Questions and answers on a nanobody for a trypsin inhibitor-like protein

The binder covers a patch where a helix, a strand and several loops of the target meet, offering greasy side chains beside polar and positively charged ones. The target is a pancreatic secretory trypsin inhibitor-like protein from Archosauria, and the sequence shown may be one domain of it. Everything here is computed: a structure prediction model's interface score, not a laboratory assay, settles how each change is judged, and the structures are modelled too.

Target sequence: MKATVLFLLLSLALCCYQGNAETGGAAGRGTEATCGNYNLRKGCTKIFDPICGTDNLLYGNECLLCFQNLQRNTNVRIKNRGMC
Starting nanobody: QVQLVESGGGLVQPGGSLRLSCAASGFTVSENTMNWYRQVPGQGLEWVTSIFVGDITFYADSVKGRFTVSRDNPKSTVSLQMNSLKPEDTGVYYCMANVQGPYAGSHWGQGTQVTVSS

Co-folded model of the target and the binder:
């Protein structure tokens, strides 16, 4: 087997592995909430759209997570959408 | 240990009122976010209301104007006043606390049944 073929196969495997790690890494650290879309001084959206924060706390929607961050001066991110 | 116990549920006719109570222990109610959720038959669990530090409140659209959340910090209780009840409000109501510190987490009570029916 030629060394160039082995090198190409190893490079492809590493590329796919790194891609998977990057996706897993983003999911592992959570996703930044889009808090700039909310006017927290005028209130939050009034729908149920559950968010599990990286603090492992359940929020009724993204706006409520954003309000908690504002009130406590924290940067809790979205661990997953849905229930914890 | 964090403990939440709901009470005040029952059977009521449409248009009626109920007041739910949540007795909390093991944490400081005034320093943590308190919530009401409900399990509605056929629809799963849904958020009803949240009360944040400083008594800043938020309500789901389906209950705004009819429900009022409040808390009595010296008594470590959270209340949900439910007025103008509809059959769609039928469900098991859960108190939930988002607790910070040594017992951090979302802590749930066992629930209290509310039935709105003729």
């Amino acid at each position: 087997m030629k060394a160039t073929v082995l090198f190409l196969l190893l490079s492809l495997a590493l590329c796919c592995y790194q891609g998977n790690a990057e996706t897993g890494g983003a999911a592992g650290r959570g996703t930044e909430a889009t808090c700039g879309n909310y006017n927290l001084r005028k209130g939050c959206t009034k729908i149920f759209d559950p968010i599990c924060g990286t603090d492992n706390l359940l929020y009724g929607n993204e706006c409520l997570l954003c309000f908690q961050n504002l009130q406590r001066n924290t940067n809790v991110r979205i661990k997953n959408r849905g229930m914890c | 240990q964090v403990q939440l116990v709901e009470s005040g549920g029952g059977l009521v006719q449409p248009g009626g009122s109920l007041r739910l109570s949540c007795a909390a222990s093991g944490f400081t109610v005034s320093e943590n976010t308190m919530n009401w959720y409900r399990q509605v038959p056929g629809q799963g669990l849904e958020w009803v209301t949240s009360i944040f530090v400083g008594d800043i409140t938020f309500y789901a659209d389906s209950v705004k104007g009819r429900f009022t959340v409040s808390r009595d910090n010296p008594k470590s209780t959270v209340s949900l006043q439910m007025n103008s009840l509809k059959p769609e409000d039928t469900g098991v109501y859960y108190c939930m606390a988002n607790v910070q510190g040594p017992y951090a987490g979302s802590h749930w009570g066992q629930g209290t049944q509310v039935t709105v029916s003729s």

Numbers count straight along each chain as shown, not by an antibody scheme. In the starting model, the binder's second loop (CDR2) lies over the target's Leu64, Phe67, Gln68 and Gln71, its third loop (CDR3) meets Leu57 and Leu58, and its framework reaches Lys46 and Phe48. The starting nanobody is the first parent sequence; each step below tries swaps on the parent sequence of the moment.

1. Problem: I was wondering whether you might tell me if lysine in place of Thr33, with phenylalanine in place of both Tyr59 and Gly105, makes this nanobody a weaker binder of the target.
Solution: Yes, a much weaker binder, by prediction, so the parent sequence stands. In it, Thr33 in CDR1 hydrogen-bonds to the target's Gln68, while Tyr59 and Gly105 only graze Lys46 and Leu57. With the swaps, the model cannot place these residues reliably. Lysine's length and charge may suit the small polar contact at 33 poorly, but the three swaps are not separated.

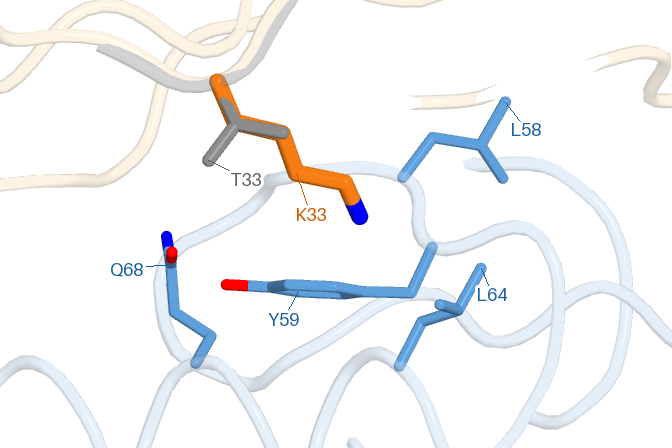
Lysine in place of Thr33, laid onto the parent's pose, with the old side chain gray, the new one orange and the target's Leu58, Tyr59, Leu64 and Gln68 blue. Each close-up shows one of several predicted models, with close polar atoms joined by dashes; a bond that most other predictions lack is treated as absent in the text.

2. Problem: So if I introduce valine in place of Thr33, leucine in place of Phe52 and valine in place of Ile56, does binding go down?
Solution: Yes, it is predicted to drop a long way, and none of the swaps is kept. The parent's Phe52 packs against the target's Leu64, Phe67 and Gln68, Ile56 packs against Phe67, and Thr33 bonds to Gln68. The variant's placement is too uncertain to read new contacts. A likely factor is that valine cannot make threonine's side-chain hydrogen bond, though the other two swaps may matter as much.

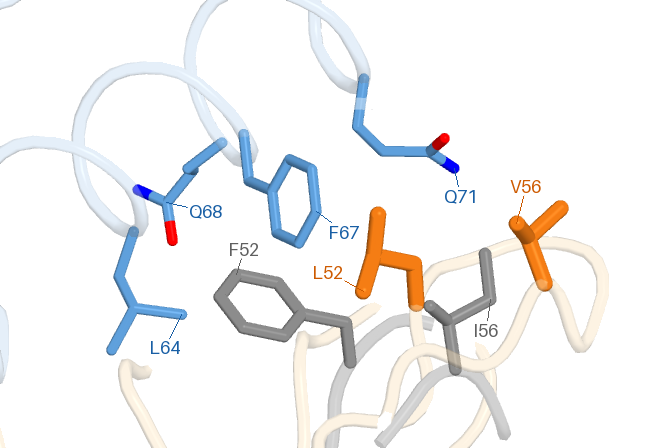
Leucine in place of Phe52 and valine in place of Ile56, with the target's Leu64, Phe67, Gln68 and Gln71.

3. Problem: I'm curious, and would appreciate your insight, about whether isoleucine in place of Ser50, leucine in place of Phe58 and histidine in place of Ser106 leave the target bound more firmly than the parent sequence does.
Solution: No, far less firmly, the model predicts, and the parent sequence is unchanged. Phe58 in CDR2 packs on the target's Gly43, Cys44, Leu64 and Phe67; the side chain of Ser106 in CDR3 hydrogen-bonds to the backbone of Leu58; Ser50 just brushes Leu64. No trustworthy position emerges for the replacements. Histidine's bulk may crowd the spot serine fills, but this is only one candidate among three.

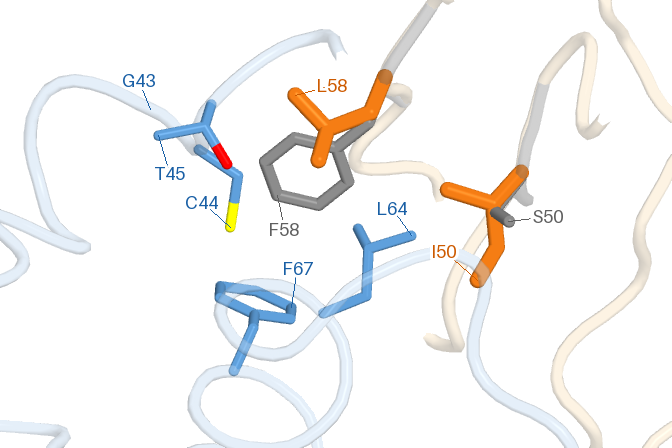
Leucine in place of Phe58 and isoleucine in place of Ser50, laid onto the parent's pose, with the target's Gly43, Cys44, Thr45, Leu64 and Phe67.

4. Problem: What are threonine in place of Glu31, tyrosine in place of Phe58 and alanine in place of Ser106 likely to do to binding?
Solution: Likely diminish it greatly, by prediction, so nothing carries forward. Glu31 in CDR1 bonds to the target's Arg72 through its own backbone, Phe58 packs on Gly43, Cys44, Leu64 and Phe67, and Ser106 bonds to the backbone of Leu58. The model gives no dependable view of the replacements. Alanine has no polar group with which to replace serine's bond, which may contribute to the fall.

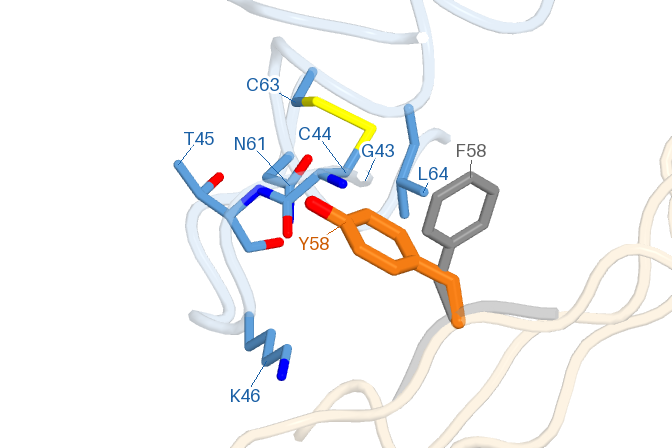
Tyrosine in place of Phe58, laid onto the parent's pose, with the target's Gly43, Cys44, Thr45, Lys46, Asn61, Cys63 and Leu64.

5. Problem: May I ask you to tell me whether the variant with methionine in place of Val53 and arginine in place of Tyr103 binds the target less or more avidly than the parent sequence?
Solution: More avidly, the model expects, and both swaps enter the new parent sequence. Val53 in CDR2 bonds to the target's Gln71 through its backbone. Met53 keeps that bond and also packs on Gln71 and Arg72, perhaps because its side chain is longer. Residue 103, in CDR3, has no steady contact before or after. The visible gain is therefore at 53, but the swaps were not tested apart.

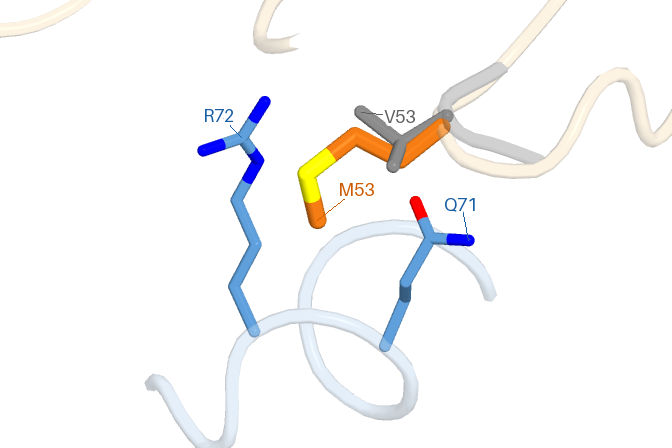
Methionine in place of Val53, with the target's Gln71 and Arg72.

6. Problem: I was wondering whether you might tell me if tryptophan in place of Met53 and glutamate in place of Gly54 make this a weaker binder.
Solution: Yes, a much weaker one, according to the prediction, and Met53 and Gly54 stay. Met53 has its backbone bond to the target's Gln71 and its packing on Gln71 and Arg72; Gly54 touches nothing steadily. Neither new residue is placed with any certainty. Swapping the smallest residue for a larger, charged one may disturb the loop, but the tryptophan could equally be involved.

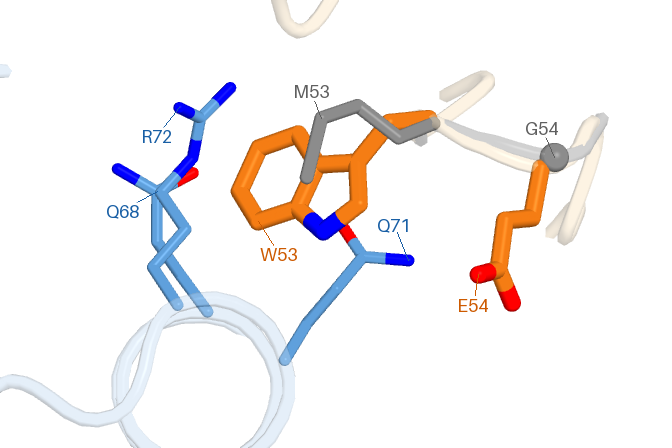
Tryptophan in place of Met53 and glutamate in place of Gly54, laid onto the parent's pose, with the target's Gln68, Gln71 and Arg72.

7. Problem: So if I introduce tyrosine in place of Phe52, tryptophan in place of Met53 and glutamate in place of Pro102, does binding go down?
Solution: Yes, a large drop is predicted, and the parent sequence holds. Tyr52 keeps Phe52's packing on the target's Leu64, Phe67 and Gln68 and adds a side-chain bond to the backbone of Leu64. Trp53 keeps the backbone bond to Gln71 but no longer packs on Arg72. Residue 102 has no steady contact either way. Elsewhere, Tyr37 loses its bond to the backbone of Gly60, and Gln100 its packing on Arg72. These losses may outweigh the new bond.

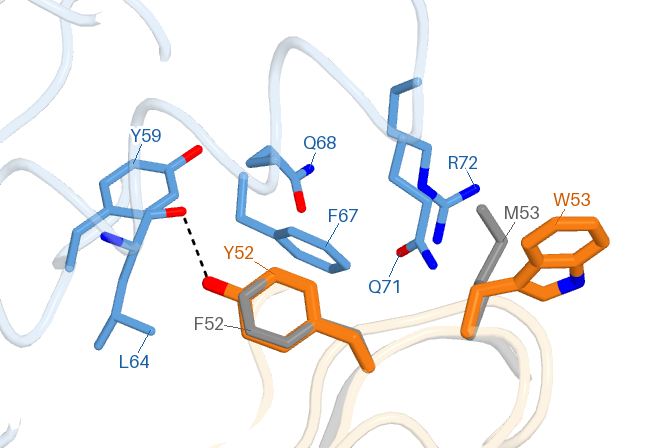
Tyrosine in place of Phe52 and tryptophan in place of Met53, with the target's Tyr59, Leu64, Phe67, Gln68, Gln71 and Arg72.

8. Problem: I'm curious whether tyrosine in place of Phe52 and glutamate in place of Gly54 leave the target bound more firmly than the parent sequence does.
Solution: No, much less firmly, by prediction, so both swaps are dropped. Tyr52 still packs on the target's Phe67 and Gln68 but leaves Leu64, and the binder's Leu45 loses its packing on Met83. Glu54, like Gly54, has no steady contact. Less greasy contact may be part of the cost, but these modest changes do not fully explain so large a fall.

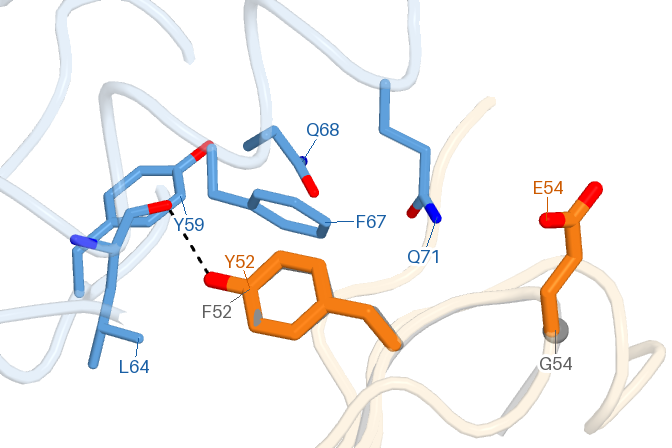
Tyrosine in place of Phe52 and glutamate in place of Gly54, with the target's Tyr59, Leu64, Phe67, Gln68 and Gln71.

9. Problem: What are tryptophan in place of Met53, glutamate in place of Gly54 and glutamate in place of Pro102 likely to do to binding?
Solution: Likely diminish it sharply, the model suggests, and the parent sequence remains. What is put at risk is Met53's backbone bond to the target's Gln71 and its packing on Gln71 and Arg72; Gly54 and Pro102 have no steady contact to lose. The altered residues cannot be located with confidence, so the contacts do not say which swap does the harm. The pair at 53 and 54 fares badly here as it did without Glu102.

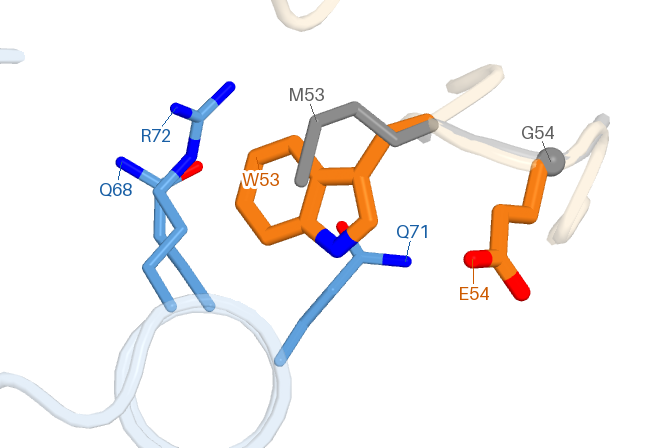
Tryptophan in place of Met53 and glutamate in place of Gly54, laid onto the parent's pose, with the target's Gln68, Gln71 and Arg72.

10. Problem: May I ask whether the variant with tryptophan in place of Met53 and arginine in place of Ala104 binds less or more avidly than the parent sequence?
Solution: Far less avidly, by prediction, so Met53 and Ala104 are retained. Trp53 keeps the backbone bond to the target's Gln71 and packs on it, but gives up Arg72. Arg104, in CDR3, moves from no steady contact to a faint touch on Asp55 and Leu57. Losing Arg72 may hurt, yet the contacts alone do not account for the size of the drop.

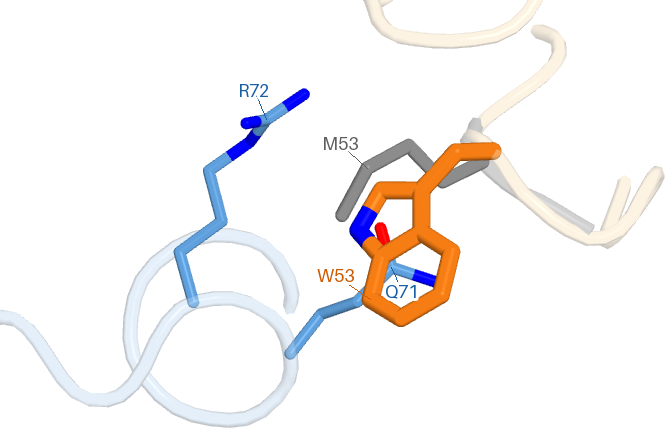
Tryptophan in place of Met53, with the target's Gln71 and Arg72.

11. Problem: I was wondering whether you might tell me if tyrosine in place of Phe52, alanine in place of Phe58 and glutamate in place of Pro102 make this a weaker binder.
Solution: Not weaker; stronger, in the model's prediction, and all three swaps join the parent sequence. Tyr52 packs on the target's Phe67, Gln68 and Gln71, giving up Leu64. Ala58 keeps only Phe67 of Phe58's four partners, and Glu102 has no steady contact. Around them, Tyr37 trades Leu58 for Gly60, Leu45 trades Met83 for Phe48, Glu46 leaves Phe48, and Arg38 comes near the like-charged Lys46. Alanine's small size may let the binder settle differently, though the credit belongs to the set.

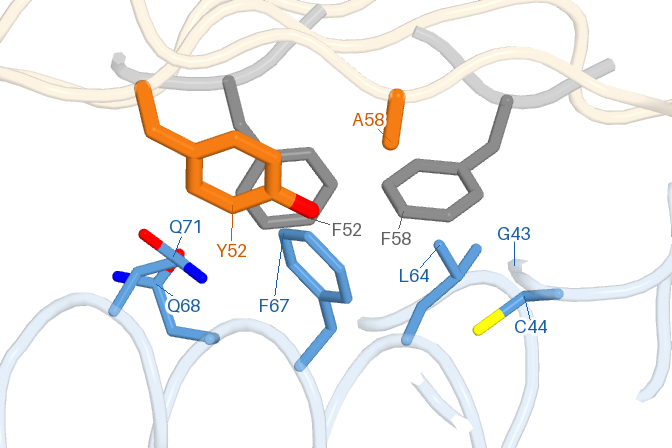
Tyrosine in place of Phe52 and alanine in place of Phe58, with the target's Gly43, Cys44, Leu64, Phe67, Gln68 and Gln71.

12. Problem: So if I introduce tryptophan in place of Met53 and arginine in place of Ala104 in this new parent sequence, does binding go down?
Solution: No, it is predicted to hold about steady, and the parent sequence is kept. Met53 has no steady contact in this parent, whereas Trp53 packs on the target's Arg72. Met96 gains packing on Leu58, Tyr52 loses Gln71, and residue 104 touches nothing steadily. Gains and losses may roughly cancel. The same pair did great harm before Tyr52, Ala58 and Glu102 were present, so its effect depends on its surroundings.

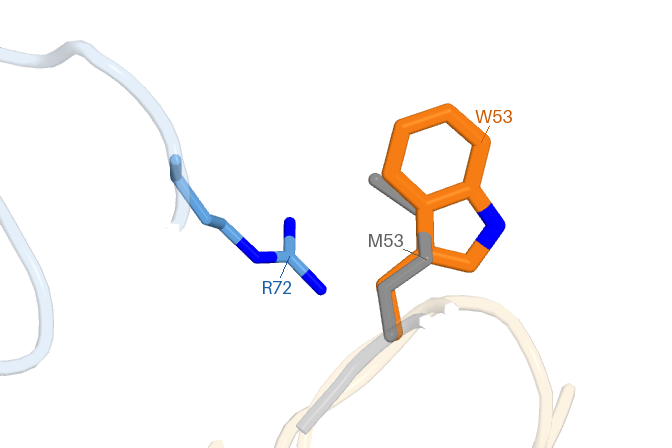
Tryptophan in place of Met53, with the target's Arg72.

13. Problem: I'm curious whether proline in place of Ile56 and serine in place of Asn98 leave the target bound more firmly than the parent sequence does.
Solution: No, far less firmly, by prediction, and neither swap is adopted. Ile56 in CDR2 packs on the target's Gln71. Asn98 in CDR3 packs on Leu57, and its side chain hydrogen-bonds to the backbone of Leu58. The replacements have no reliable modelled position. Serine is shorter than asparagine and may not serve both neighbors, but proline's rigidity could also be to blame.

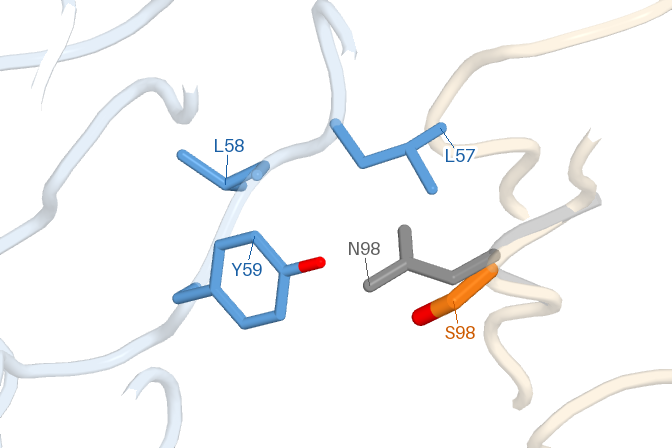
Serine in place of Asn98, laid onto the parent's pose, with the target's Leu57, Leu58 and Tyr59.

14. Problem: What are tryptophan in place of Met53 and glutamate in place of Gly54 likely to do to binding in this parent sequence?
Solution: Likely diminish it a great deal, the model predicts, so the parent sequence is untouched. Trp53 does gain packing on the target's Gln71 and Arg72, where Met53 has nothing steady, while Glu54 makes no steady contact. The listed contacts therefore do not explain the loss. Since Trp53 is tolerated beside Arg104, suspicion falls on Glu54 in its company, perhaps through its added charge.

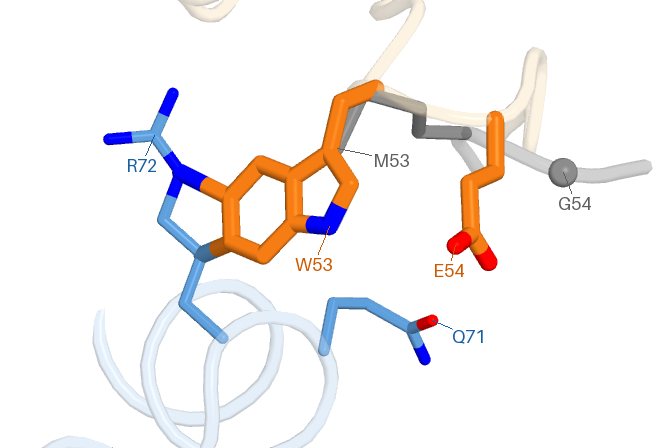
Tryptophan in place of Met53 and glutamate in place of Gly54, with the target's Gln71 and Arg72.

15. Problem: May I ask whether the variant with lysine in place of Glu31, glutamine in place of Thr33 and serine in place of Tyr52 binds less or more avidly than the parent sequence?
Solution: Much less avidly, by prediction, and all three original residues stay. Glu31 bonds to the target's Arg72 through its backbone, Thr33 bonds to Gln68, and Tyr52 packs on Phe67, Gln68 and Gln71. The model is unsure where the new residues sit. Serine lacks the aromatic ring that covers Phe67, a plausible cause, though the swaps at 31 and 33 cannot be excluded.

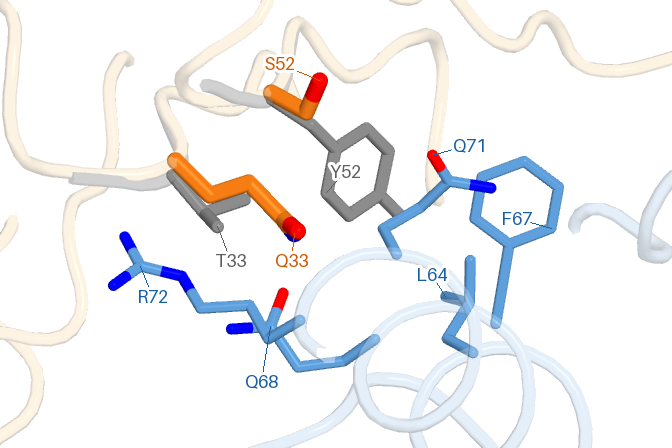
Glutamine in place of Thr33 and serine in place of Tyr52, laid onto the parent's pose, with the target's Leu64, Phe67, Gln68, Gln71 and Arg72.

16. Problem: I was wondering whether you might tell me if glutamate in place of Gly54 and arginine in place of Gln100 make this a weaker binder.
Solution: Not weaker, just about equivalent, the model predicts, so the parent sequence is left as it is. Gln100 in CDR3 lightly touches the target's Asp55, Leu57, Gln68 and Arg72; Arg100 instead sits near Arg72, a like charge. Met53 gains packing on Arg72, and Glu54 stays out of steady contact. That packing may offset the unfavorable charge pairing.

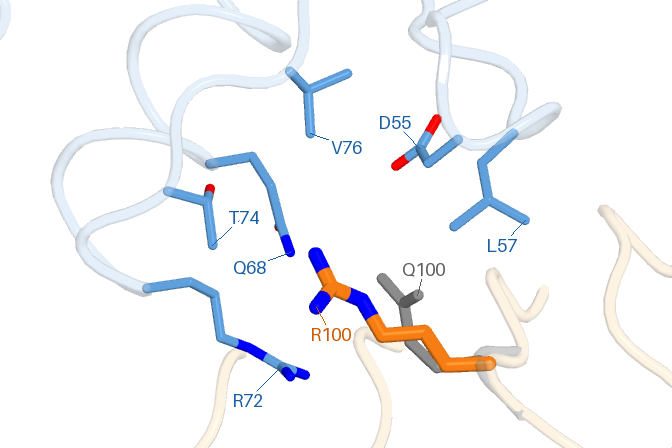
Arginine in place of Gln100, with the old binder laid onto the new pose and the target's Asp55, Leu57, Gln68, Arg72, Thr74 and Val76.

17. Problem: So if I introduce tryptophan in place of Met53, arginine in place of Gln100 and arginine in place of Ala104, does binding go down?
Solution: No, it is predicted to go up, and all three swaps enter the parent sequence. Trp53 now packs on the target's Gln68, Arg72 and Thr74 and bonds to Arg72 through its backbone. Tyr52 trades Gln71 for Arg72, Met96 packs on Leu58, and Gly105 pairs backbone to backbone with Asn56, while Glu31 loses its bond to Arg72. Trp53's broad aromatic surface may help. Without Arg100 the other two swaps were neutral, yet Arg100 merely grazes Leu57, so its part is unexplained.

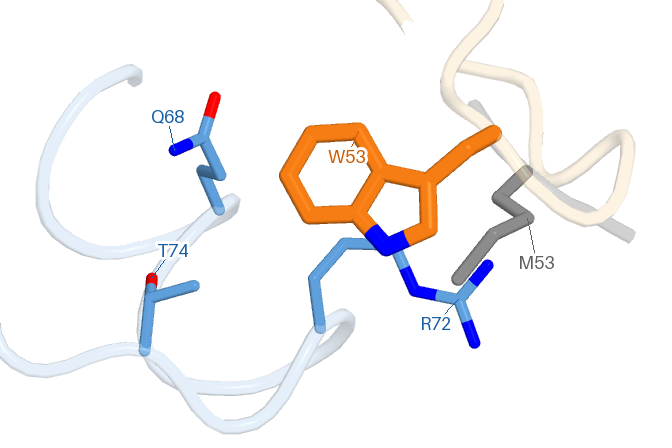
Tryptophan in place of Met53, with the target's Gln68, Arg72 and Thr74.

18. Problem: I'm curious whether tryptophan in place of Thr57 and serine in place of Arg103 leave the target bound more firmly than the parent sequence does.
Solution: No, far less firmly, by prediction, and Thr57 and Arg103 remain. Thr57 in CDR2 lightly touches the target's Phe67, and Arg103 in CDR3 lightly touches Asn56; their replacements hold neither. The whole binder shifts, and Gly105 loses its backbone pairing with Asn56. Tryptophan's bulk may force the shift, but the serine swap came with it.

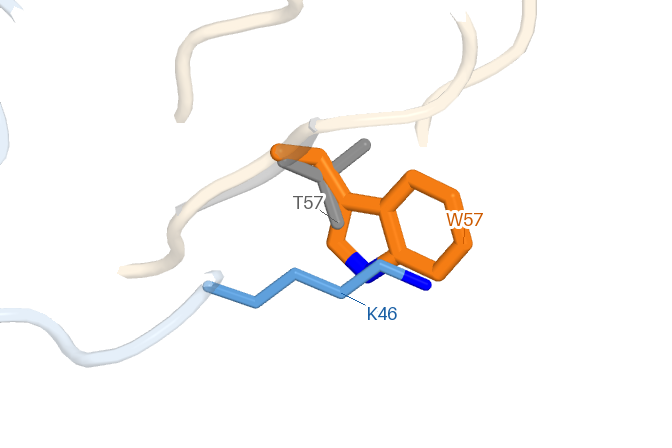
Tryptophan in place of Thr57, with the old binder laid onto the new pose and the target's Lys46.

19. Problem: What are tyrosine in place of Trp53 and aspartate in place of Asn98 likely to do to binding?
Solution: Likely diminish it heavily, the model predicts, and the parent sequence stays. Trp53 packs on the target's Gln68, Arg72 and Thr74 and has its backbone bond to Arg72; Asn98 packs on Leu57 and bonds to the backbone of Leu58. Neither replacement can be placed dependably. Aspartate puts a negative charge where a neutral side chain sat, which may be unwelcome, but the smaller ring at 53 may matter too.

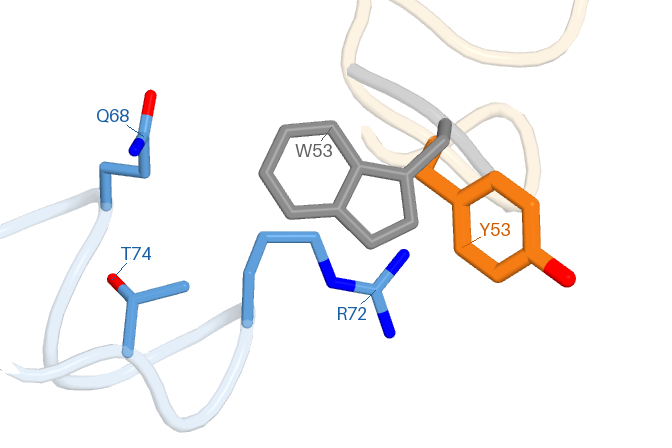
Tyrosine in place of Trp53, laid onto the parent's pose, with the target's Gln68, Arg72 and Thr74.

The overall best is the design from step 17, predicted to bind far better than the starting nanobody. It carries Tyr52, Trp53, Ala58, Arg100, Glu102, Arg103 and Arg104.

Final nanobody: QVQLVESGGGLVQPGGSLRLSCAASGFTVSENTMNWYRQVPGQGLEWVTSIYWGDITAYADSVKGRFTVSRDNPKSTVSLQMNSLKPEDTGVYYCMANVRGERRGSHWGQGTQVTVSS

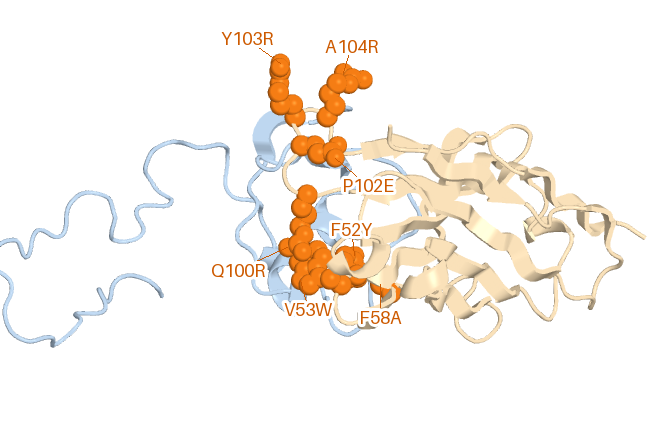
The whole final complex, with the target pale blue, the binder pale orange and the side chains that differ from the start shown as orange spheres.

What does this target want from a binder? The predictions favor an aromatic residue at 52 to cover Phe67 and Gln68. Tyrosine succeeds there alongside Ala58, but both attempts beside Phe58 failed, each with other swaps present. At 53, a large side chain reaching Arg72 is favored, and tryptophan does best once 52, 58 and 100 have changed. At 58, small alanine fits the improved design, while leucine and tyrosine appeared only in failing sets.

In CDR3, the predictions favor keeping Asn98 and Ser106, whose side chains bond to the backbone of Leu58, and Met96, which packs on that leucine. In the framework, Trp108 also covers Leu58, Glu46 forms a salt bridge with Lys46, and Tyr37 and Leu45 pack on Phe48. Thr33 is best left alone, since lysine, valine and glutamine all came in losing sets, though none was tried by itself.

The clearest thing to avoid is Glu54 together with Trp53, a pairing that fails every time it is tried, although Glu54 is tolerated beside Met53 and Arg100. Bulk at 57 and changes at 98 also look risky, with the doubt that each came with another swap. The arginines at 100, 103 and 104 accompany gains but make little steady contact, so their value remains an open question.